# Antibody substitutions against polyhydroxyalkanoic acid synthase

The target, polyhydroxyalkanoic acid synthase from Burkholderiales: MADLEIYRRHTFGLVAIRAIAFAWAEHAEDAYGMTCTYEEGELEDEVCFTRSGVQGRLVVTHNSLKMNARLGLMFYVLRDSIESEIIKKLDDLLENA

The starting antibody Fv, numbered sequentially along each chain: VH: QVQLTESGPGLVAPSQSLSITCTVSGFSLTDYGVHWVRQPPGKGLEWLVVIYVDGAAGYNSALKSRLSISKDNSKSQVFLKMNSLQTDDTAMYYCARYFRDYYWGQGTTLTVSS VL: DIELTQSPATLSVTPGDSVSLSCRASQSVSHLLHWYQQKSHESPRLLIKYASTLASGIPSRFSGSGSGTDFTLSINSVETEDFGMYFCQQSMTKPRTFGGGTKLEIK

Computed backbone of the complex, before any changes:
């Protein structure tokens, strides 16, 4: 069902990856004007990020990061470009954690 | 290295318009939003506006009727315009990027005076 | 708008003292509370992001705690370069409001 799916492994643990998830939520809001909700769980944290034409979800655990997004029709033709930019941003966050 | 640099007119008469420019380097305006924040002399900080990568903006609602923001991605410049200036608009104006490491410019002073 | 109230307004200390600065939000900001230092004639410098994450290049004598509405910046063994203004900022909602500041000054 997702138009974008991104998966990464990491070795930071849940507490450290939370800062990366907060940074993603902040970036989504400040770069893309999205509305984000953040939910902390015992084993995972979830960021839901939405705007007109985009609905997405980032889930982080002690050793993984997974993003799924659905794109509306206007964004569908830009899917590869959008995915490339998101991957670049997430990898930047992971490399500098 | 990431840098932001503000430039503006310095002194402006009341009722006129401010136009200030943030020139960025070390990152692309197609990848990051840019914020404007001001600080009146001896006072605290007031967030003004963010411009998003697509050129849309999120404004401080208290100032929205007087503010506009635009950018030129190819020149790496963000433009802030404020209309109907009054003396209490006198402040240091900063542009900033809020991602992972937060970067602020050095600021540019605006004085609104006769 | 979310109001941030910092206390005390001024804190007079001797180098080597340990101090805590308070920031209280008018409604929950979750962990989206950041701390800045600002010295005279300088732009703000990020110290702590997301309530407790130390910013890059910031000495470990700085730490942050809290969530929701009550937040604390702690400085363990204040050094002479630490004197100046300290501001909190929230990023839960726009406008990204700032606190009024705490001045840390030499006794």
């Amino acid at each position: 069902m997702a138009d974008l799916e991104i998966y990464r492994r990491h070795t930071f643990g849940l507490v450290a990856i939370r800062a990366i998830a907060f940074a993603w939520a902040e970036h989504a809001e400040d770069a893309y004007g999205m509305t984000c909700t953040y939910e902390e769980g015992e084993l995972e944290d979830e960021v839901c990020f939405t705007r007109s034409g985009v609905q997405g979800r980032l889930v982080v655990t002690h050793n993984s990061l997974k993003m799924n997004a659905r794109l509306g029709l206007m964004f569908y033709v830009l899917r590869d470009s959008i995915e490339s930019e998101i991957i670049k941003k997430l990898d930047d966050l992971l490399e500098n954690a | 290295q990431v840098q932001l640099t503000e430039s503006g007119p310095g002194l402006v008469a009341p009722s006129q318009s401010l136009s200030i420019t943030c020139t960025v380097s070390g990152f692309s305006l197609t990848d990051y939003g840019v914020h404007w924040v001001r600080q009146p002399p001896g006072k605290g900080l007031e967030w003004l506006v963010v411009i998003y990568v697509d050129g849309a903006a999120g404004y401080n609602s208290a100032l929205k009727s007087r503010l506009s923001i635009s950018k030129d991605n190819s020149k790496s410049q963000v433009f802030l315009k404020m209309n109907s200036l009054q003396t209490d608009d006198t402040a240091m104006y900063y542009c900033a990027r809020y991602f992972r490491d937060y970067y602020w410019g050095q600021g540019t002073t605006l004085t609104v005076s006769s | 708008d979310i109001e941030l109230t910092q206390s005390p307004a001024t804190l007079s200390v001797t180098p080597g003292d340990s101090v805590s600065l308070s920031c209280r939000a008018s409604q929950s900001v979750s962990h989206l509370l950041h701390w800045y230092q600002q010295k005279s004639h300088e732009s703000p410098r990020l110290l702590i992001k997301y309530a407790s994450t130390l910013a890059s290049g910031i000495p470990s004598r700085f730490s942050g705690s809290g969530s929701g509405t009550d937040f604390t910046l702690s400085i363990n063994s204040v050094e002479t370069e630490d004197f100046g203004m300290y501001f909190c900022q929230q990023s839960m909602t726009k406008p990204r409001t700032f606190g009024g500041g705490t001045k840390l000054e030499i006794k």

Every structure and binding outcome here comes from computation rather than experiment.

## Step 1: light-chain L32K

Q: Light-chain L32, in CDR-L1, rests against target F22. Is the L32K variant a stronger predicted binder than the starting design, our reference?

A: No, it is predicted to be weaker. The lysine forms a salt bridge with target E29 and a hydrogen bond to target C36's backbone. However, the pose shifts, and heavy-chain Y32 and H35 lose contacts that probably matter more.

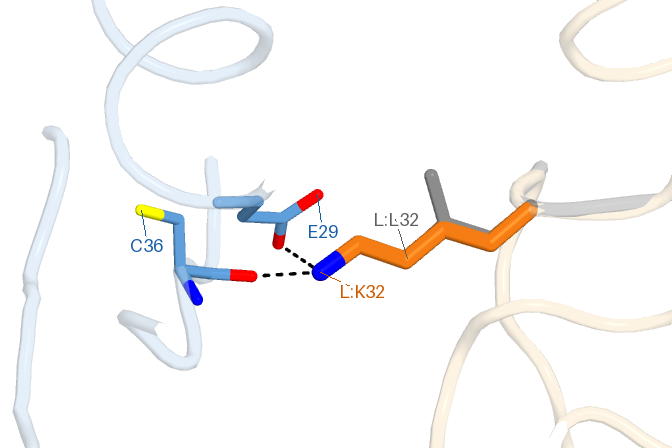
Light-chain L32K by target E29 and C36, the old binder overlaid on the new pose, with old side chain gray, new orange and target blue. In every panel, a dashed line is a polar contact in that particular model; only those that persist from model to model count as bonds in the text.

## Step 2: heavy-chain G33A

Q: Heavy-chain G33, in CDR-H1, grazes target D30 and A31. Is G33A expected to increase affinity?

A: No, a large decrease is expected. No reliable pose emerges; perhaps even a methyl group crowds this spot.

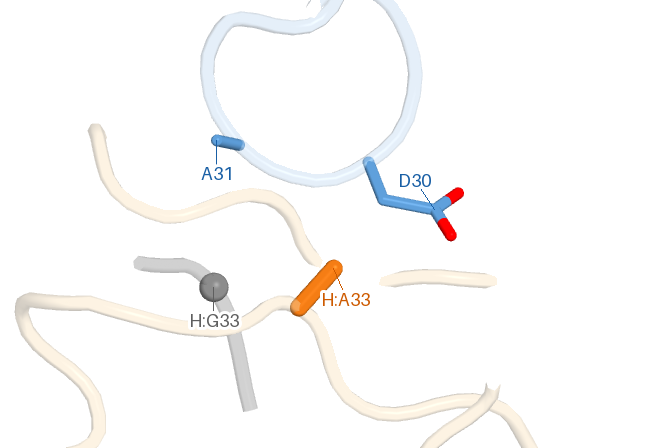
Heavy-chain G33A with target D30 and A31.

## Step 3: heavy-chain F99Y/R100E/Y102L

Q: In heavy-chain CDR-H3, F99 lies against target H27, K89 and L93, R100 pairs with target D92, and Y102 hydrogen-bonds to target E26. If we make F99Y/R100E/Y102L, do we lose affinity?

A: Yes, predicted affinity falls sharply, and the pose is uncertain. Glutamate might repel target D92, but no single substitution can be blamed.

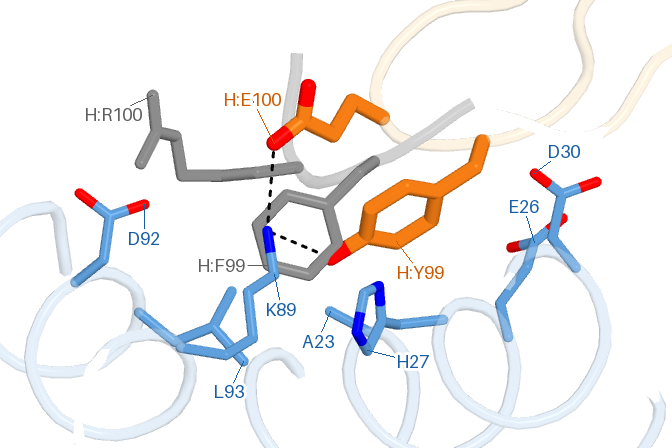
Heavy-chain F99Y/R100E with target H27, K89, D92 and L93.

## Step 4: heavy-chain D54I

Q: Heavy-chain D54, in CDR-H2, forms a salt bridge with target R51. Which way does D54I move binding?

A: Steeply downward, in the prediction. Isoleucine touches target Y32 and makes a backbone hydrogen bond with target A31, apparently poor compensation for the charge pair.

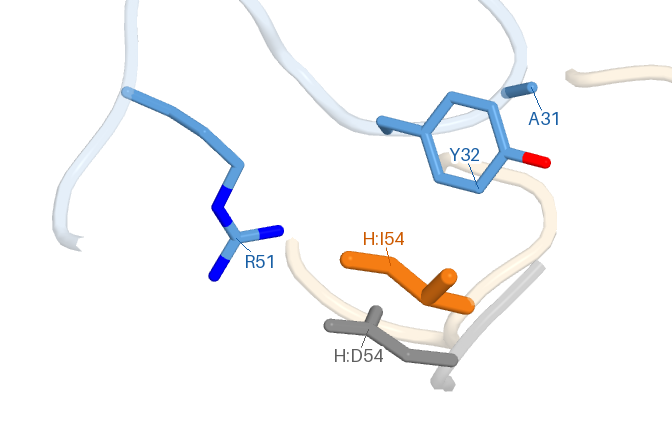
Heavy-chain D54I with target A31, Y32 and R51.

## Step 5: heavy-chain Y32A

Q: Heavy-chain Y32, in CDR-H1, leans on target K89 and hydrogen-bonds to it. Is the Y32A variant a stronger binder?

A: No, it is predicted to be far weaker and cannot be placed reliably. The ring likely supports the lysine's long side chain, which alanine cannot do.

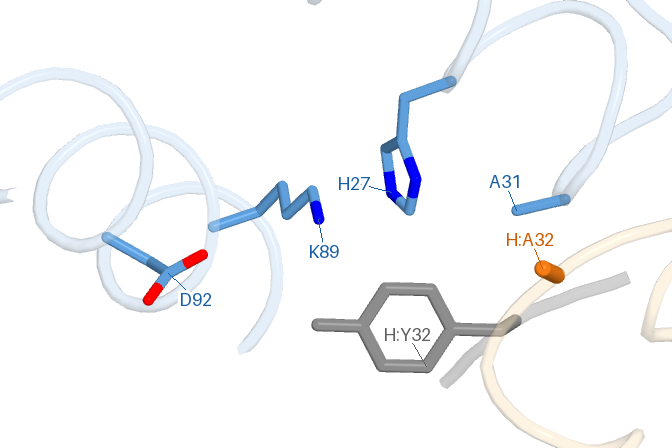
Heavy-chain Y32A with target H27 and K89.

## Step 6: heavy-chain D31S

Q: Heavy-chain D31, in CDR-H1, sits near target E85, another acid. Is D31S expected to increase affinity?

A: Yes, an increase is expected. Serine hydrogen-bonds to target E85, plausibly turning repulsion into attraction, although heavy-chain Y32 loses its hydrogen bond to target K89. This variant becomes the reference.

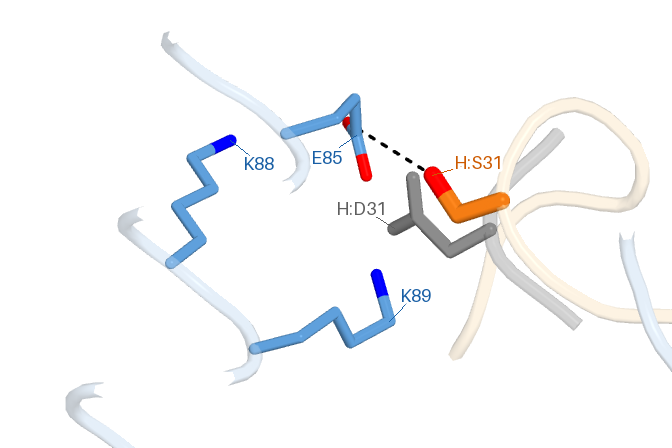
Heavy-chain D31S with target E85, K88 and K89.

## Step 7: light-chain L32K

Q: Light-chain L32 still touches target F22. If we make L32K in the new reference, do we lose affinity?

A: Yes, modelled affinity falls heavily. Lysine again reaches target E29 and the pose shifts. The likely cost is lost heavy-chain packing against target D30, K89 and L93.

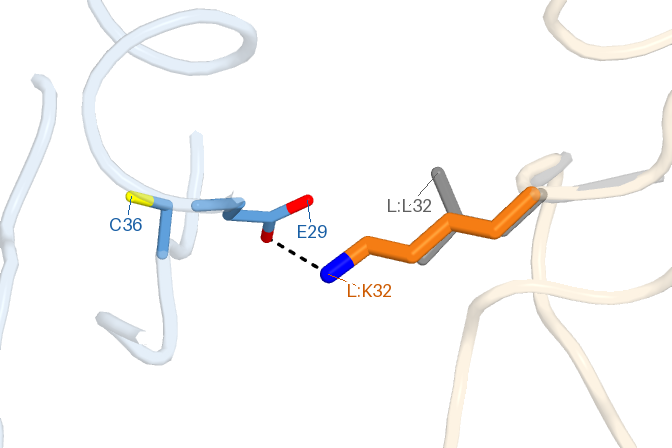
Light-chain L32K with target E29 and C36, the old binder overlaid on the new pose.

## Step 8: heavy-chain F99V

Q: Heavy-chain F99 spans target H27, K89 and L93. In which direction does F99V take binding?

A: Downward: predicted binding deteriorates greatly. Valine touches target H27 and D30 but seems too short to bridge to the helix carrying K89 and L93.

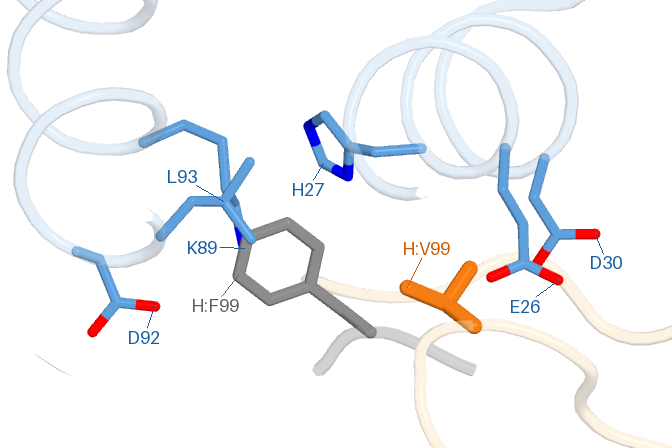
Heavy-chain F99V with target H27, D30, K89 and L93.

## Step 9: light-chain S30L/L32K/M92N

Q: Light-chain S30 (CDR-L1) and M92 (CDR-L3) have no lasting target contacts, while L32 meets target F22. Is the S30L/L32K/M92N variant a stronger binder?

A: No, it is computed to be much weaker. Of the three, only the lysine engages, at target E29 and C36. Heavy-chain contacts disappear again, suggesting L32K contributes.

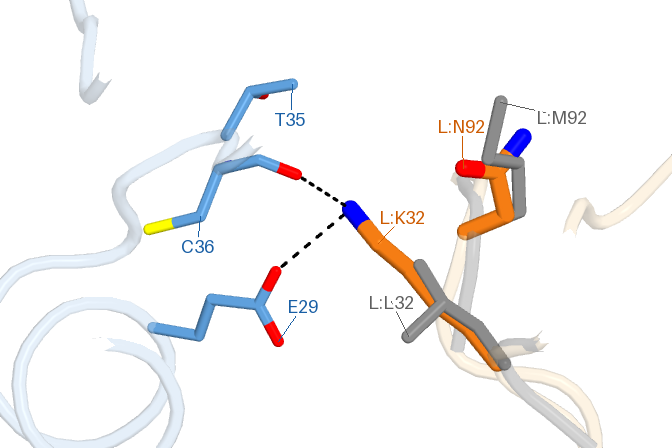
Light-chain L32K/M92N with target E29, T35 and C36, the old binder overlaid on the new pose.

## Step 10: heavy-chain V53I

Q: Heavy-chain V53, in CDR-H2, touches target A31 and Y32, with a backbone hydrogen bond to A31. Is V53I expected to increase affinity?

A: No, little change is expected. Isoleucine makes the same contacts, so its extra carbon apparently adds little. The reference keeps valine.

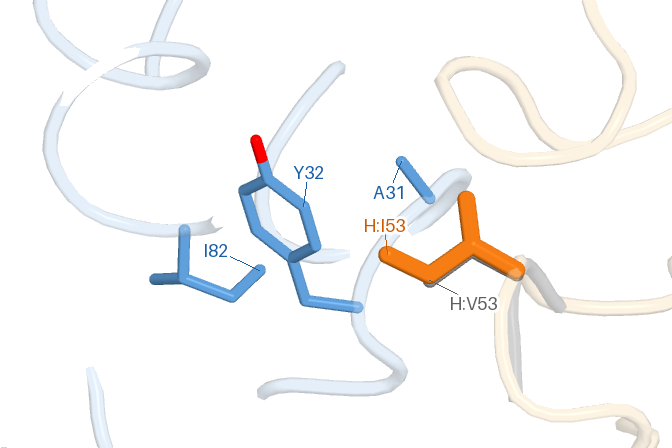
Heavy-chain V53I with target A31, Y32 and I82.

## Step 11: heavy-chain Y32A/I51V/Y98N

Q: Heavy-chain Y32 rests on target K89, while heavy-chain I51 and Y98 only brush target D30. If we make Y32A/I51V/Y98N, do we lose affinity?

A: Yes, a large loss is predicted, with no dependable pose. Y32A did this alone, so we learn little about its companions.

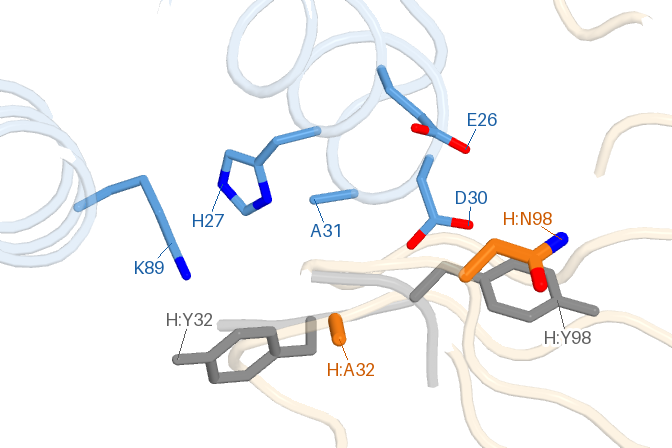
Heavy-chain Y32A/Y98N with target D30 and K89.

## Step 12: heavy-chain S31L/Y52I/R100E

Q: Heavy-chain S31 bonds to target E85, heavy-chain Y52 (CDR-H2) covers target D30 through G33, and heavy-chain R100 pairs with target D92. Which way does S31L/Y52I/R100E move binding?

A: Far downward, by prediction. Leucine merely touches target E85, isoleucine covers less, and glutamate meets target A23 and L93. Two bonds to target E26 also vanish, though another forms. The polar losses may add up.

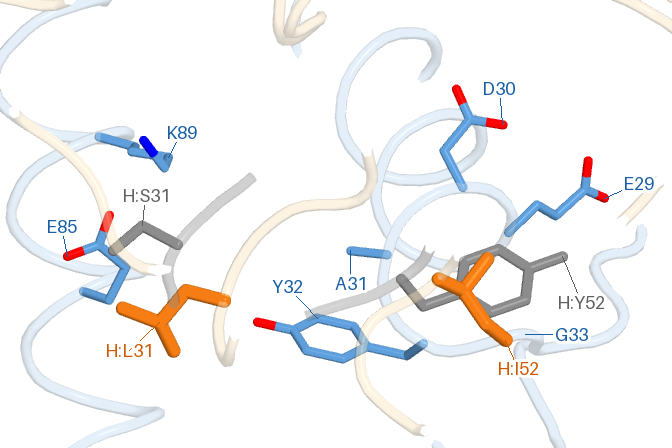
Heavy-chain S31L/Y52I with target D30, A31 and E85.

## Step 13: heavy-chain S31G/F99S/R100L

Q: Heavy-chain S31, F99 and R100 together engage the target helix from E85 to N96. Is the S31G/F99S/R100L variant a stronger binder?

A: No, it is modelled as far weaker. Glycine loses the bond to target E85, serine hydrogen-bonds to target H27, and leucine holds only target L93. Given F99V, the missing ring is a suspect, though not isolated.

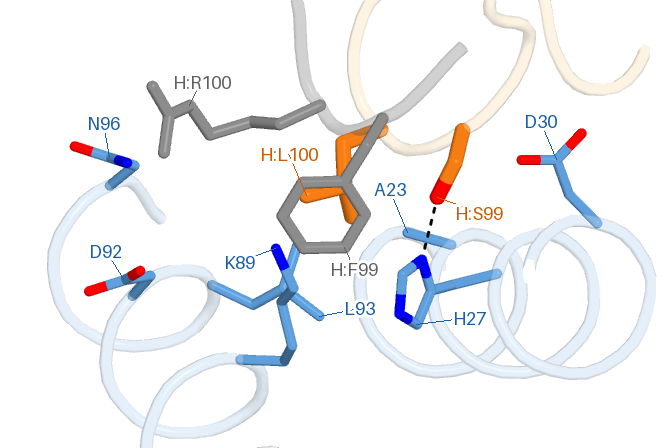
Heavy-chain F99S/R100L with target H27, D30 and L93.

## Step 14: light-chain L32R

Q: Light-chain L32 remains against target F22. Is L32R expected to increase affinity?

A: No, essentially no change is expected, and the reference stands. Arginine pairs with target E29, as lysine did, but spares the other contacts. That suggests lysine's problem is the accompanying rearrangement rather than its charge.

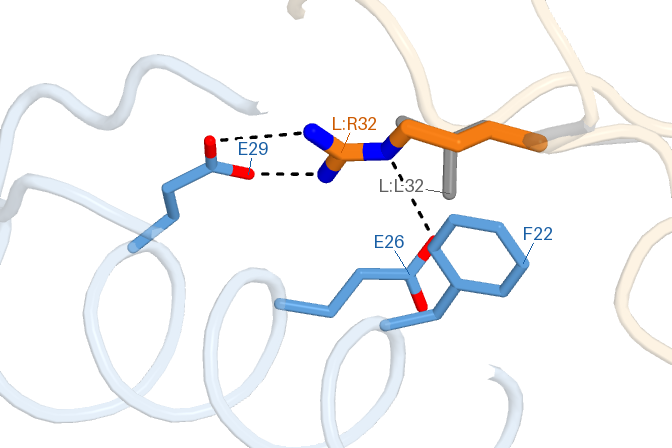
Light-chain L32R with target F22, E26 and E29.

## Step 15: heavy-chain R100L, light-chain S30L/H31G

Q: Heavy-chain R100 pairs with target D92 and touches L93 and N96. Light-chain S30 has no stable partner, and light-chain H31 touches target F22 and hydrogen-bonds to target E40. If we make R100L/S30L/H31G, do we lose affinity?

A: No, we are predicted to gain it. Heavy-chain L100 lies against target D92, L93 and N96, and light-chain L30 against target F22 and Y38. Leucine at 30 found no partner in step 9, so the neighbouring glycine may make room, but credit belongs to the set. All three enter the reference.

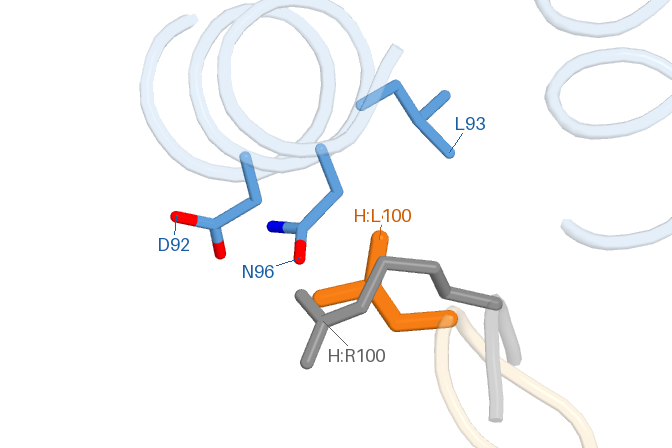
Heavy-chain R100L with target D92, L93 and N96.

## Step 16: heavy-chain Y52G

Q: Heavy-chain Y52 now covers target D30, A31 and G33. In which direction does Y52G take binding?

A: Neither: predicted binding is about level. Glycine hardly reaches the target, while light-chain K49 gains a hydrogen bond and light-chain K94 loses one. The contacts do not explain this tolerance. The reference retains tyrosine.

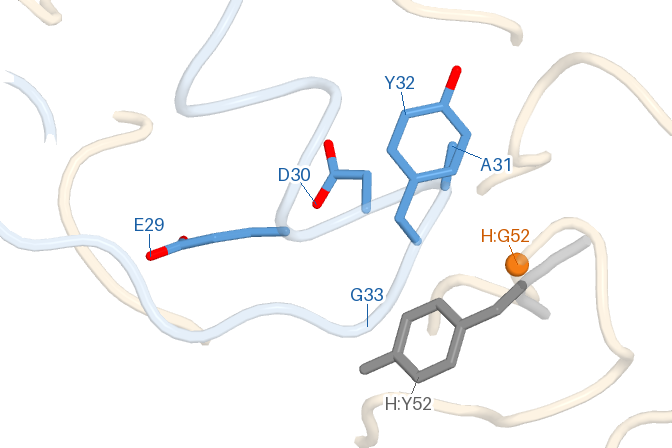
Heavy-chain Y52G with target D30, A31 and G33.

## Step 17: heavy-chain Y52W/L100G, light-chain K94H

Q: Heavy-chain Y52 sits by target D30 and heavy-chain L100 by target L93. Light-chain K94, in CDR-L3, pairs with target D30 and bonds to target E29's backbone. Is the Y52W/L100G/K94H variant a stronger binder?

A: No, it is predicted to be weaker. Tryptophan adds contacts with target E29 and Y32, but glycine lets go and histidine scarcely reaches the acids. Those losses probably outweigh the gain.

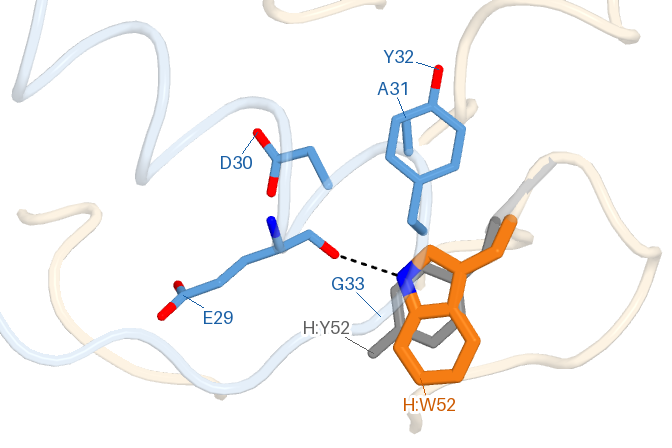
Heavy-chain Y52W with target E29 through G33.

## Step 18: heavy-chain Y32S/V50P/Y98H

Q: Heavy-chain Y32 meets target K89, heavy-chain V50 meets target D30, and heavy-chain Y98 grazes target E26. Is Y32S/V50P/Y98H expected to increase affinity?

A: No, a large decrease is expected. Serine and proline lose contact, histidine stays marginal, and heavy-chain S31 and L100 loosen their hold. This fits a need for the ring at 32, though proline could also distort the backbone.

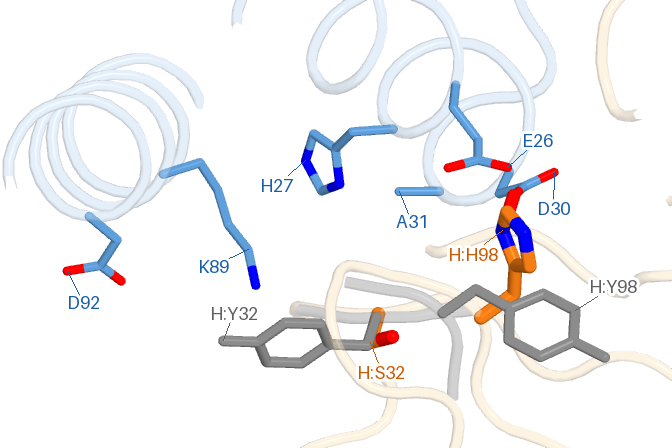
Heavy-chain Y32S/Y98H with target E26, D30 and K89.

## The final design and what the target wants

The best design carries heavy-chain D31S/R100L and light-chain S30L/H31G. Its modelled interface is confident, and its predicted binding far exceeds the start's.

Its sequence: VH: QVQLTESGPGLVAPSQSLSITCTVSGFSLTSYGVHWVRQPPGKGLEWLVVIYVDGAAGYNSALKSRLSISKDNSKSQVFLKMNSLQTDDTAMYYCARYFLDYYWGQGTTLTVSS VL: DIELTQSPATLSVTPGDSVSLSCRASQSVLGLLHWYQQKSHESPRLLIKYASTLASGIPSRFSGSGSGTDFTLSINSVETEDFGMYFCQQSMTKPRTFGGGTKLEIK

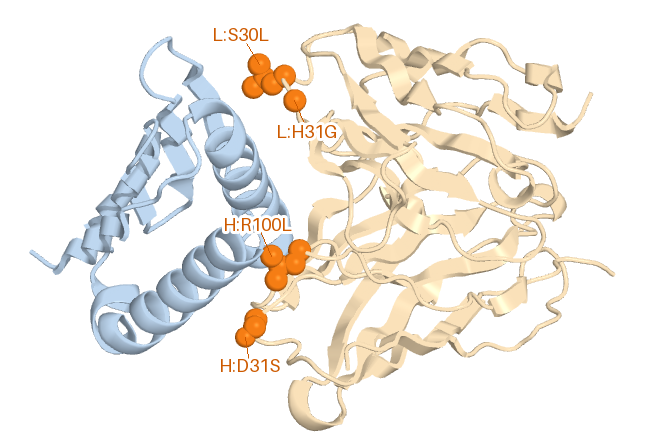
The final complex, with target pale blue, binder pale orange and changed side chains as orange spheres.

Along the target helix from E85 to N96, the predictions favor a neutral hydrogen-bonding serine at heavy-chain 31 and aromatic rings at heavy-chain 32 and 99. Leucine at heavy-chain 100 is favored in combination with light-chain L30 and G31, which sit by target F22.

Charges should complement the target: heavy-chain D54 meets target R51, while light-chain K94 and R96 meet the acidic E29/D30 patch. Target E26 takes hydrogen bonds from heavy-chain Y102 and light-chain H34, Y50 and S91, though none is tested alone.

Heavy-chain 52 tolerates glycine, heavy-chain 53 isoleucine, and light-chain 32 arginine. The predictions argue against an acid facing target E85, enlarging heavy-chain G33, shrinking heavy-chain Y32 or F99, removing the charge of heavy-chain D54, and placing lysine at light-chain 32.